Q: What is the target?

A: It is a PIN domain-containing protein from Acidobacteriaceae, and the binder is an antibody Fv. All structures and binding outcomes here are computed predictions rather than measurements.

Q: The target's sequence is: MIVVIDTNVWISALQFAKGRGTPVMALEKAMSEDVIASCDEINAEIVRVLTEKFSWEQQRVKAALRTILARGIHIAIRGTVKICRDPGDDMFLECSALAGADLLVAGDKDLLTLGAYRGTRIVTPAEYLHFK

The starting heavy and light chains are: VH: QVQLVESGGGLVQPGRSLRLSCAASGFTISSDIMHWVRQVPGKGLEWVSGIYGKGNVAVYADFVKGRFTIARDNAKNSLFLQMNSLRAEDTALYYCAKPYDLDTELEGNIDVWGQGTTVTVSS VL: AIQMTQSPSSLSASVGDRVTITCRTSQTEFSQLNWYQQKPGKAPKLLIYDEDTLASGVPSRFSGSGYGTDFTLTISSLQPEDFATYFCQQIYYSIYAFGQGTKVEIK

In silico complex, binder last:
Amino acid sequence: MIVVIDTNVWISALQFAKGRGTPVMALEKAMSEDVIASCDEINAEIVRVLTEKFSWEQQRVKAALRTILARGIHIAIRGTVKICRDPGDDMFLECSALAGADLLVAGDKDLLTLGAYRGTRIVTPAEYLHFK
Amino acid sequence: QVQLVESGGGLVQPGRSLRLSCAASGFTISSDIMHWVRQVPGKGLEWVSGIYGKGNVAVYADFVKGRFTIARDNAKNSLFLQMNSLRAEDTALYYCAKPYDLDTELEGNIDVWGQGTTVTVSS
Amino acid sequence: AIQMTQSPSSLSASVGDRVTITCRTSQTEFSQLNWYQQKPGKAPKLLIYDEDTLASGVPSRFSGSGYGTDFTLTISSLQPEDFATYFCQQIYYSIYAFGQGTKVEIK
């Protein structure tokens, strides 16, 4: 499958990896079994949150993303999707549609309430783990 | 012992098609990343295409997109490259390749190569 | 698209010489740089991955360094078996690119 992962799931998996919670297992499944699609805007948000809120060194964040995305697909978005209550969530929908993603793995309730977008199902990390 | 063996190369005229095969032994290709890489005689290496994950997601270099198709057949443990609308500049030695996989952090680094199969596109 | 330039395209050297090959790339974010060796009639072989890490079985006379857009492969004391063509490779997401190669010849 092609999967897009929202920032909350990325941050939970990277920041709290030792806890081995559902977001960690979801990111590990995506890396080993599926193909992650991402865009510059999603990557920038991950870097921003980890550096500004969790005090990661910028080099550390970039190294983690480089390693994970080595098996991923780069999507160039244009910022043309304007659907979400939070405009910052539109990028996940646009990235998913342009990638032809099967799943958007999300922790955000506004995204989850949409349920689907242009053939992409929007699922929690727990639901994603039950796929295959 | 991990081994890749390419076949299906030959001499073809421009505009025609050719199908390359790569037989894998010593491992199962079904979930691995697999690549095609080519080398023009006397010149450098060019990455052509890769296939990823259980869903067989295909990625192509810009210069071959739309003309070539990568695929794999898990029953035959084999990788394929269908090459259509061949041009003289497609003349090369074509390698099948697999990334280094002793450590998941090394995935994507090409470490296992076949011997290559030669494609010549000439009038 | 990743753009890469190796320098020099060829060089002549003697056994025991220090050899330096450079690679300049257009892509800096979320990428990995590797070095490959290819002898005539053989498939390429991974030497260095992740800018500076030796692959298994590679002699310690090989080293990699670099940051940002500029990377270097060094052979501290050239041996007879080191006469080959060397390629840098960059990985950005699932996209791969090779440098054009540097041929190292016996003087």
């Amino acid at each position: 499958m092609i999967v897009v992962i929202d920032t909350n799931v990325w941050i939970s998996a990277l920041q709290f990896a030792k806890g081995r919670g559902t977001p960690v297992m979801a990111l590990e499944k995506a890396m080993s079994e599926d193909v992650i699609a991402s865009c510059d805007e999603i990557n920038a948000e991950i870097v921003r949150v980890l550096t500004e809120k969790f005090s990661w060194e910028q080099q550390r964040v970039k190294a983690a993303l480089r390693t994970i995305l080595a098996r991923g697909i780069h999507i160039a978005i244009r910022g043309t999707v304007k659907i979400c209550r939070d405009p910052g969530d539109d990028m996940f929908l646009e990235c998913s549609a342009l990638a032809g993603a099967d799943l958007l793995v999300a922790g955000d309730k506004d995204l989850l309430t949409l349920g689907a977008y242009r053939g992409t199902r929007i699922v929690t990390p727990a639901e994603y783990l039950h796929f295959k | 012992q991990v081994q890749l063996v390419e076949s299906g190369g030959g001499l073809v005229q421009p505009g025609r098609s050719l199908r390359l095969s790569c037989a894998a032994s010593g491992f199962t290709i079904s979930s691995d990343i697999m690549h095609w890489v080519r080398q023009v005689p006397g010149k450098g290496l060019e990455w052509v295409s890769g296939i990823y994950g259980k869903g067989n997601v295909a990625v192509y270099a810009d210069f071959v997109k739309g003309r070539f198709t990568i695929a794999r057949d898990n029953a035959k443990n084999s990788l394929f490259l269908q090459m259509n609308s061949l041009r003289a500049e497609d003349t090369a030695l074509y390698y099948c390749a697999k990334p280094y996989d002793l450590d998941t952090e090394l995935e994507g680094n090409i470490d296992v190569w076949g011997q290559g199969t030669t494609v010549t596109v000439s009038s | 698209a990743i753009q890469m330039t190796q320098s020099p395209s060829s060089l002549s050297a003697s056994v025991g010489d220090r050899v330096t090959i450079t690679c300049r790339t257009s892509q800096t974010e979320f990428s990995q740089l590797n070095w490959y060796q290819q002898k005539p009639g053989k498939a390429p072989k991974l030497l260095i991955y992740d800018e500076d890490t030796l692959a298994s079985g590679v002699p310690s006379r090989f080293s990699g360094s670099g940051y940002g857009t500029d990377f270097t492969l060094t052979i501290s004391s050239l041996q007879p078996e080191d006469f080959a063509t060397y390629f840098c490779q960059q990985i950005y997401y699932s996209i791969y690119a090779f440098g054009q190669g540097t041929k190292v010849e016996i003087k």

Where do they meet?

A: The site spans target helices and neighbouring strands. Numbering runs sequentially along each chain, without an antibody scheme.

Light Phe30 rests on the target's helical residues Asn43, Val47, Lys62 and Leu65. Light Glu29 forms a salt bridge with target Lys62, while light Asp50 and Glu51 pair with target Arg66. Light Tyr92, Tyr93 and Ser94 lie along target Gly72 to His74. Heavy Ile33 leans on target Arg71, heavy Lys54 pairs with target Glu33, and heavy Val57 covers target Ile2 and Val35.

This design is the first template. Each step is compared with the template, and only an improvement replaces it.

Q: Is light Y92T tolerated without loss of affinity?

A: No, predicted affinity falls sharply, and the template stays. Light Tyr92, in CDR-L3, lies against target His74, whereas the threonine variant cannot be placed reliably on the target. A short, branched side chain probably cannot replace the broad surface that tyrosine offers the histidine ring.

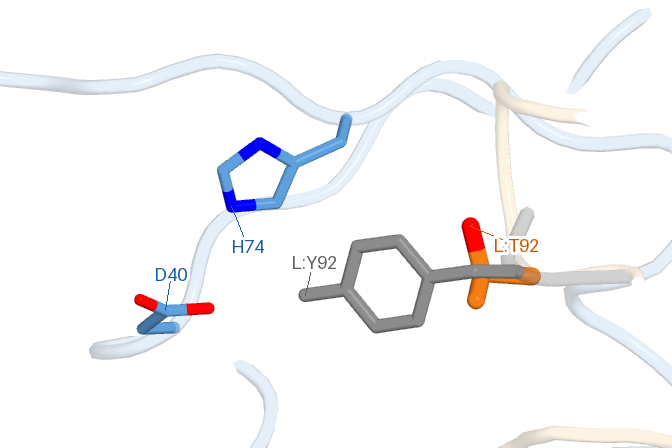
Light Y92T is overlaid on the earlier pose near target Asp40 and His74, with the old side chain gray, the new one orange and target residues blue. Each close-up shows one of several predicted models, with close polar atoms joined by dashes; some don't hold up in repeat predictions, and the text doesn't count them.

Q: In the computational model, does light Q32E tighten or loosen the complex?

A: It loosens the modelled complex greatly and is dropped. Light Gln32, in CDR-L1, only grazes target Arg66, and with glutamate no dependable binding arrangement emerges. An acid near arginine looks attractive, so the contacts do not explain this. One possibility is excess negative charge, since light Asp50 and Glu51 already engage that arginine.

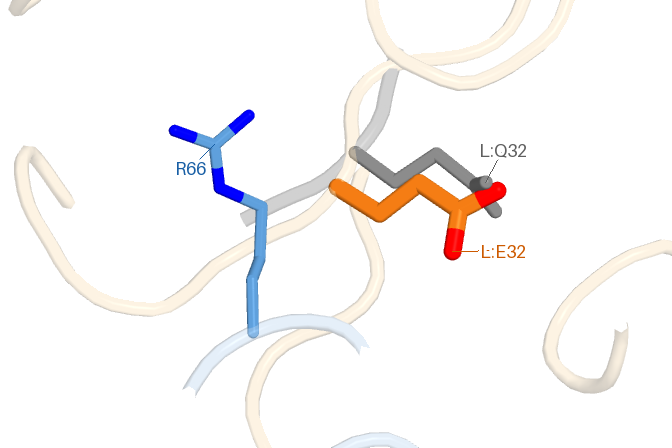
Light Q32E is shown with target Arg66.

Q: What happens to binding if light Y93W is introduced?

A: Predicted binding decreases steeply, so tyrosine stays. Light Tyr93, in CDR-L3, hydrogen-bonds to target Asn43 and nestles against target Leu69, Gly72, Ile73 and His74. With tryptophan, the binder's placement becomes uncertain. The larger ring lacks the hydroxyl and may fit this spot poorly.

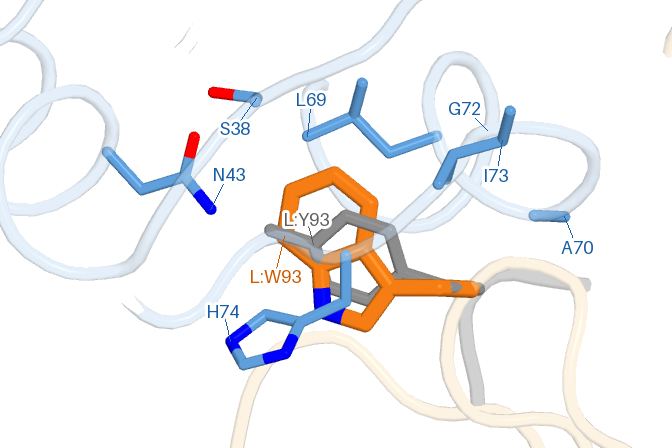
Light Y93W is shown among target Asn43, Leu69, Gly72, Ile73 and His74.

Q: Is the smaller light Y93S tolerated?

A: No, it brings a large loss of predicted affinity and is discarded. The model finds no convincing pose. Serine has a hydroxyl, but it is probably too short to reach target Asn43 or cover the surface beneath the tyrosine ring.

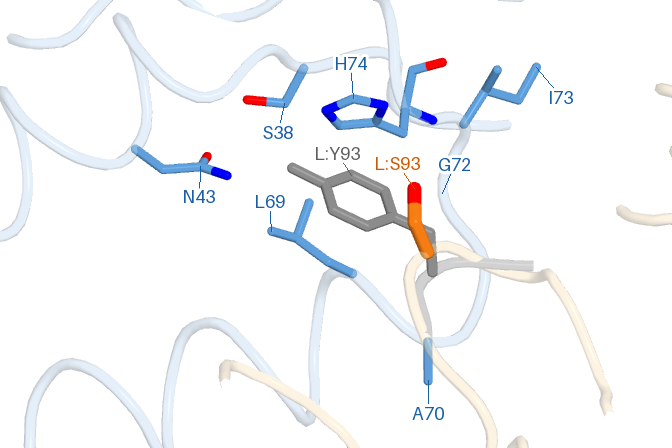
Light Y93S is overlaid on the earlier pose beside target Asn43, Leu69 and Gly72 to His74.

Q: Does heavy I33Y/E107I tighten or loosen the complex?

A: Neither; the modelled complex is about as tight, and the template stands. In CDR-H1, heavy Tyr33 leans on target Arg71 as isoleucine does. In CDR-H3, heavy Glu107 only skims target Ala70, and its replacement has no lasting contact. The pair seems to add or remove little.

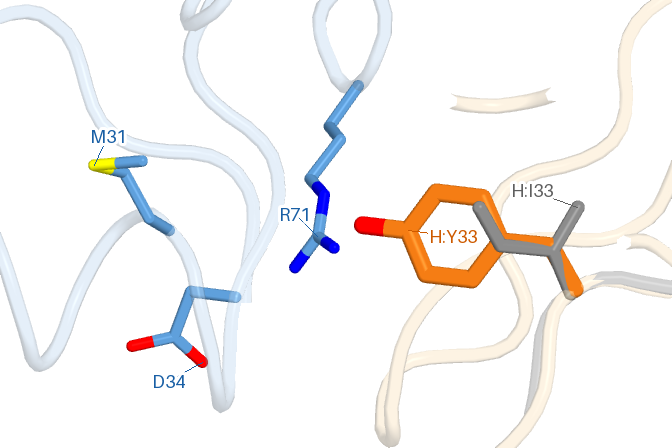
Heavy I33Y is shown with target Met31, Asp34 and Arg71.

Q: Suppose light Y96R goes in. What happens to binding?

A: Predicted binding increases greatly, and this becomes the template. Light Tyr96, in CDR-L3, has no stable contact with the target, but arginine hydrogen-bonds to the backbone of target Ala70. Its long, flexible side chain ends in hydrogen-bond donors, which suit a backbone carbonyl near the end of a helix.

Elsewhere, heavy Lys54 gains a backbone-to-backbone hydrogen bond with target Glu33, and light Gln32 settles against target Arg66. The change may therefore help seat both chains.

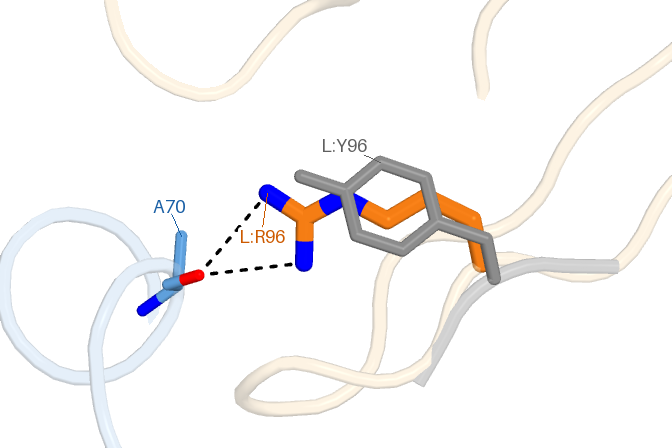
Light Y96R is shown with target Ala70.

Q: On that template, is light Y93L tolerated?

A: No, computed affinity drops a long way, and the change is left out. Light Tyr93 here touches target Ser38 as well as its earlier partners, while the leucine variant has no trustworthy pose. Hydrophobic character alone seems insufficient. Together with tryptophan and serine, this suggests that the site favors tyrosine's particular combination of flat ring and hydroxyl.

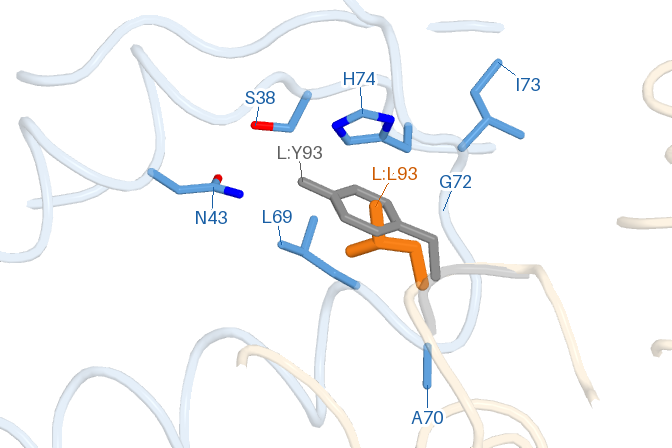
Light Y93L is overlaid on the earlier pose among target Ser38, Asn43, Leu69 and Gly72 to His74.

Q: Does heavy G55D with light D50W tighten or loosen the complex?

A: It tightens the modelled complex, and both changes enter the template. Heavy Gly55, in CDR-H2, hardly reaches target Met1. Aspartate rests against that residue and hydrogen-bonds to its backbone, although it also approaches the like-charged target Asp34. Light position 50, in CDR-L2, only brushes target Arg66 both before and after this step.

Heavy Glu105 also gains a salt bridge to target Arg71. The new contacts plausibly outweigh the repulsion, but neither change can be credited alone.

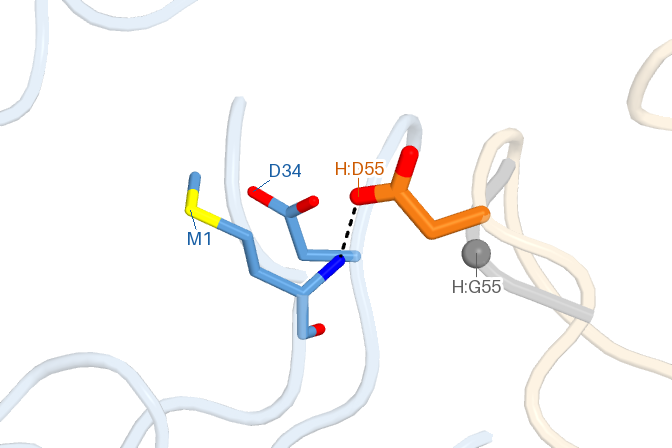
Heavy G55D is shown with target Met1 and Asp34.

Q: What does introducing light S94A do to binding?

A: Predicted binding decreases sharply, so serine stays. Light Ser94, in CDR-L3, holds the backbone of target Gly72 through both its own backbone and its hydroxyl. Alanine keeps only the backbone bond. Light Trp50 moves against target Arg66, while heavy Asp55 comes near another acid, target Asp102. Since the change removes only the hydroxyl, its hydrogen bond is the likeliest reason to prefer serine.

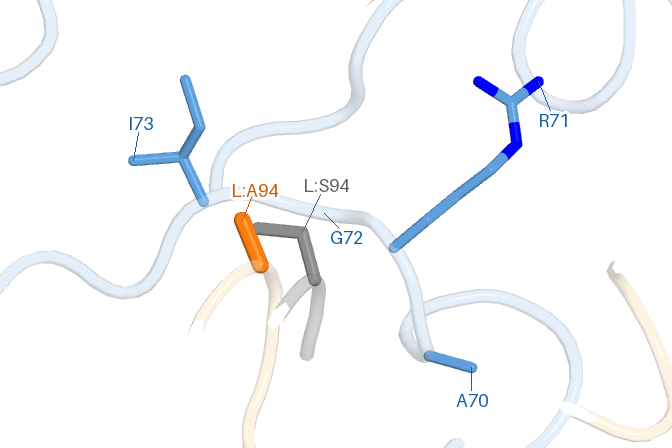
Light S94A is shown beside target Ala70, Arg71, Gly72 and Ile73.

Q: Is heavy T104L with light Q32Y tolerated?

A: No, predicted affinity is lower, and neither is kept. Heavy Thr104, in CDR-H3, has no persistent contact, whereas leucine reaches target Met31 and Thr67. Light Tyr32 presses on target Arg66, which glutamine only grazes in this template, and light Trp50 meets target Arg66 and Thr67. The salt bridge to target Arg71 passes from heavy Glu105 to heavy Glu107. These contacts do not explain the decline, but they show that extra packing need not help.

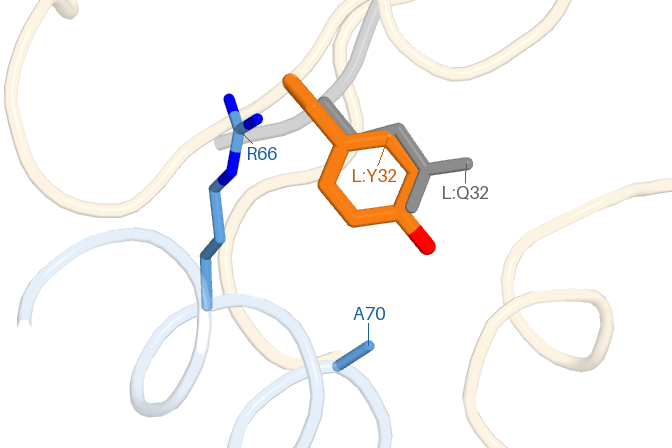
Light Q32Y is shown with target Arg66 and Ala70.

Q: In the model, does light F30D/S94W tighten or loosen the complex?

A: It loosens the modelled complex severely, and the template stays. No reliable pose remains. Light Phe30, in CDR-L1, covers target Asn43, Val47, Lys62, Leu65 and Arg66, a partly hydrophobic patch that a small, charged aspartate probably suits poorly. Light Trp94 adds bulk and lacks the hydroxyl that bonds to target Gly72. Either change, or both, could be responsible.

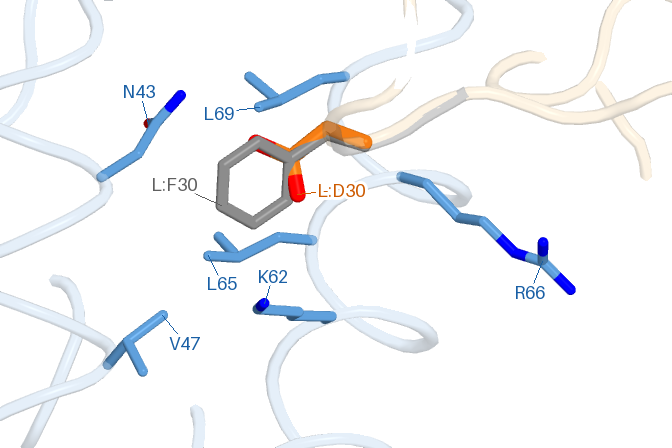
Light F30D is overlaid on the earlier pose near target Asn43, Val47, Lys62, Leu65, Arg66 and Leu69.

Q: What happens to binding with heavy I110K and light Q32Y together?

A: Predicted binding decreases greatly, and both are dropped. Heavy position 110, in CDR-H3, has no consistent target contact with either side chain. Light Tyr32 replaces a glancing contact with packing against target Arg66 and Ala70, and heavy Asp103 takes over from heavy Glu105 in pairing with target Arg71.

The cause is unclear from these contacts. Lysine might disturb the heavy loop, and light Q32Y now appears in two designs predicted to be weaker, but neither change is seen alone.

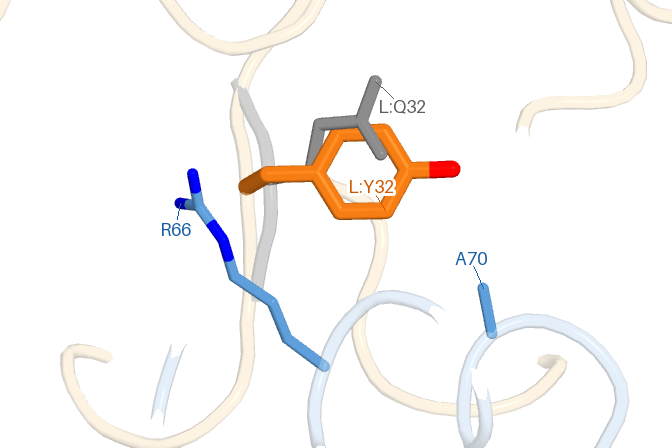
Light Q32Y is shown beside target Arg66 and Ala70.

Q: Is heavy Y52F/K54V tolerated?

A: Yes, with predicted affinity about unchanged, so the template remains. In CDR-H2, heavy Tyr52 lightly touches target Val35, Ala70 and Arg71, while phenylalanine sits against that arginine. Heavy Val54 keeps lysine's packing and backbone bond with target Glu33. It gives up the salt bridge there and a hydrogen bond to the backbone of target Lys132, but also removes a positive charge near target Lys29. The gains and losses may cancel.

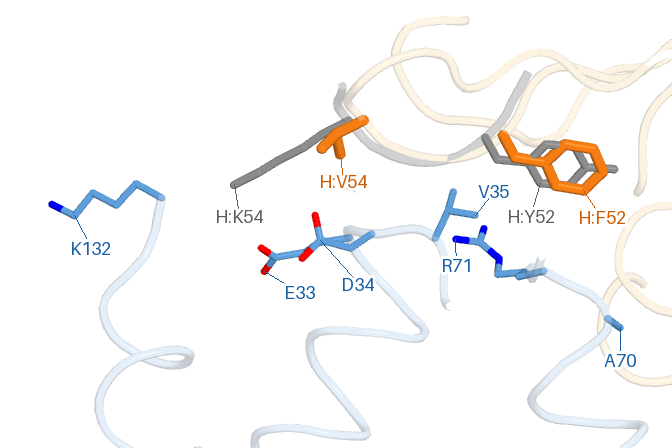
Heavy Y52F/K54V is shown with target Glu33, Asp34, Val35, Ala70, Arg71 and Lys132.

Q: Does heavy Y52I tighten or loosen the complex?

A: Neither; modelled binding is much the same, and the template is retained. Isoleucine fits against target Val35 and Arg71, which tyrosine only skims, while heavy Glu105 loses its salt bridge to that arginine. The packing may offset the lost bridge, or both may matter little.

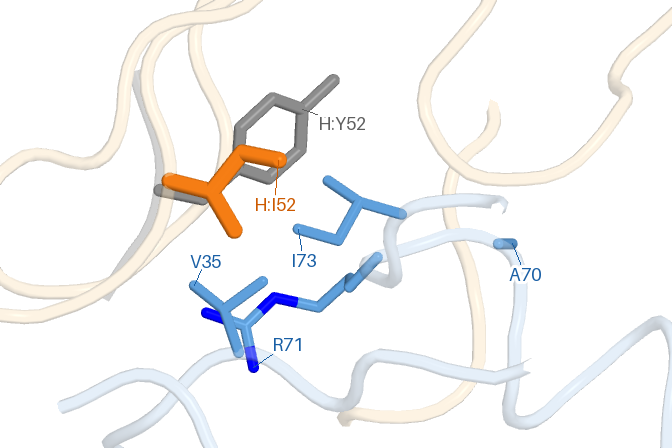
Heavy Y52I is shown with target Val35, Ala70, Arg71 and Ile73.

Q: Which design comes out best overall?

A: The template carrying heavy G55D and light D50W/Y96R. It is predicted to bind far better than the start, and its interface is modelled with confidence.

Its sequences are: VH: QVQLVESGGGLVQPGRSLRLSCAASGFTISSDIMHWVRQVPGKGLEWVSGIYGKDNVAVYADFVKGRFTIARDNAKNSLFLQMNSLRAEDTALYYCAKPYDLDTELEGNIDVWGQGTTVTVSS VL: AIQMTQSPSSLSASVGDRVTITCRTSQTEFSQLNWYQQKPGKAPKLLIYWEDTLASGVPSRFSGSGYGTDFTLTISSLQPEDFATYFCQQIYYSIRAFGQGTKVEIK

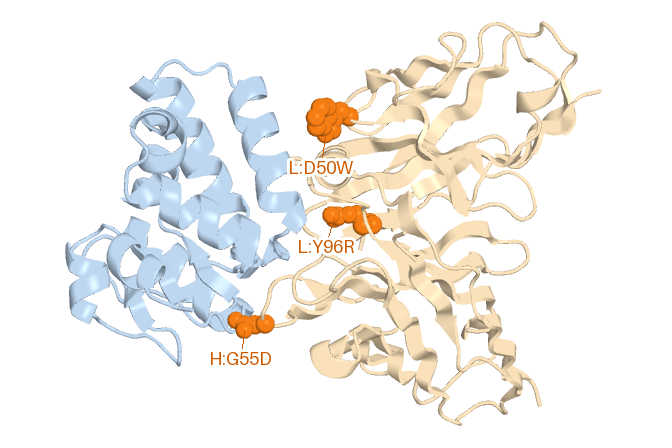
The whole final complex is shown with the target pale blue, the binder pale orange and side chains that differ from the start as orange spheres.

Q: What does this target want from a binder?

A: The predictions favor a closely matched light CDR-L3. That means an aromatic light Tyr92 against target His74, the ring and hydroxyl of light Tyr93 at target Leu69 and Asn43, and side chains that donate hydrogen bonds to the target's backbone: light Ser94 to target Gly72, and light Arg96 to target Ala70.

Around that core, the best model keeps light Phe30 on the hydrophobic helical patch and heavy Val57 on target Ile2 and Val35. Acidic light Glu29, light Glu51 and heavy Glu105 pair with target Lys62, Arg66 and Arg71, respectively. The individual worth of these contacts is unknown, and heavy Asp55 and light Trp50 are favored only as a pair. Heavy positions 33, 52, 54 and 107 accept the changes described with little effect.

The predictions argue against shrinking light Tyr92, replacing light Tyr93, removing the hydroxyl of light Ser94 or putting glutamate at light position 32. They also disfavor the combinations containing light Q32Y or F30D, and give no reason to value added contact for its own sake.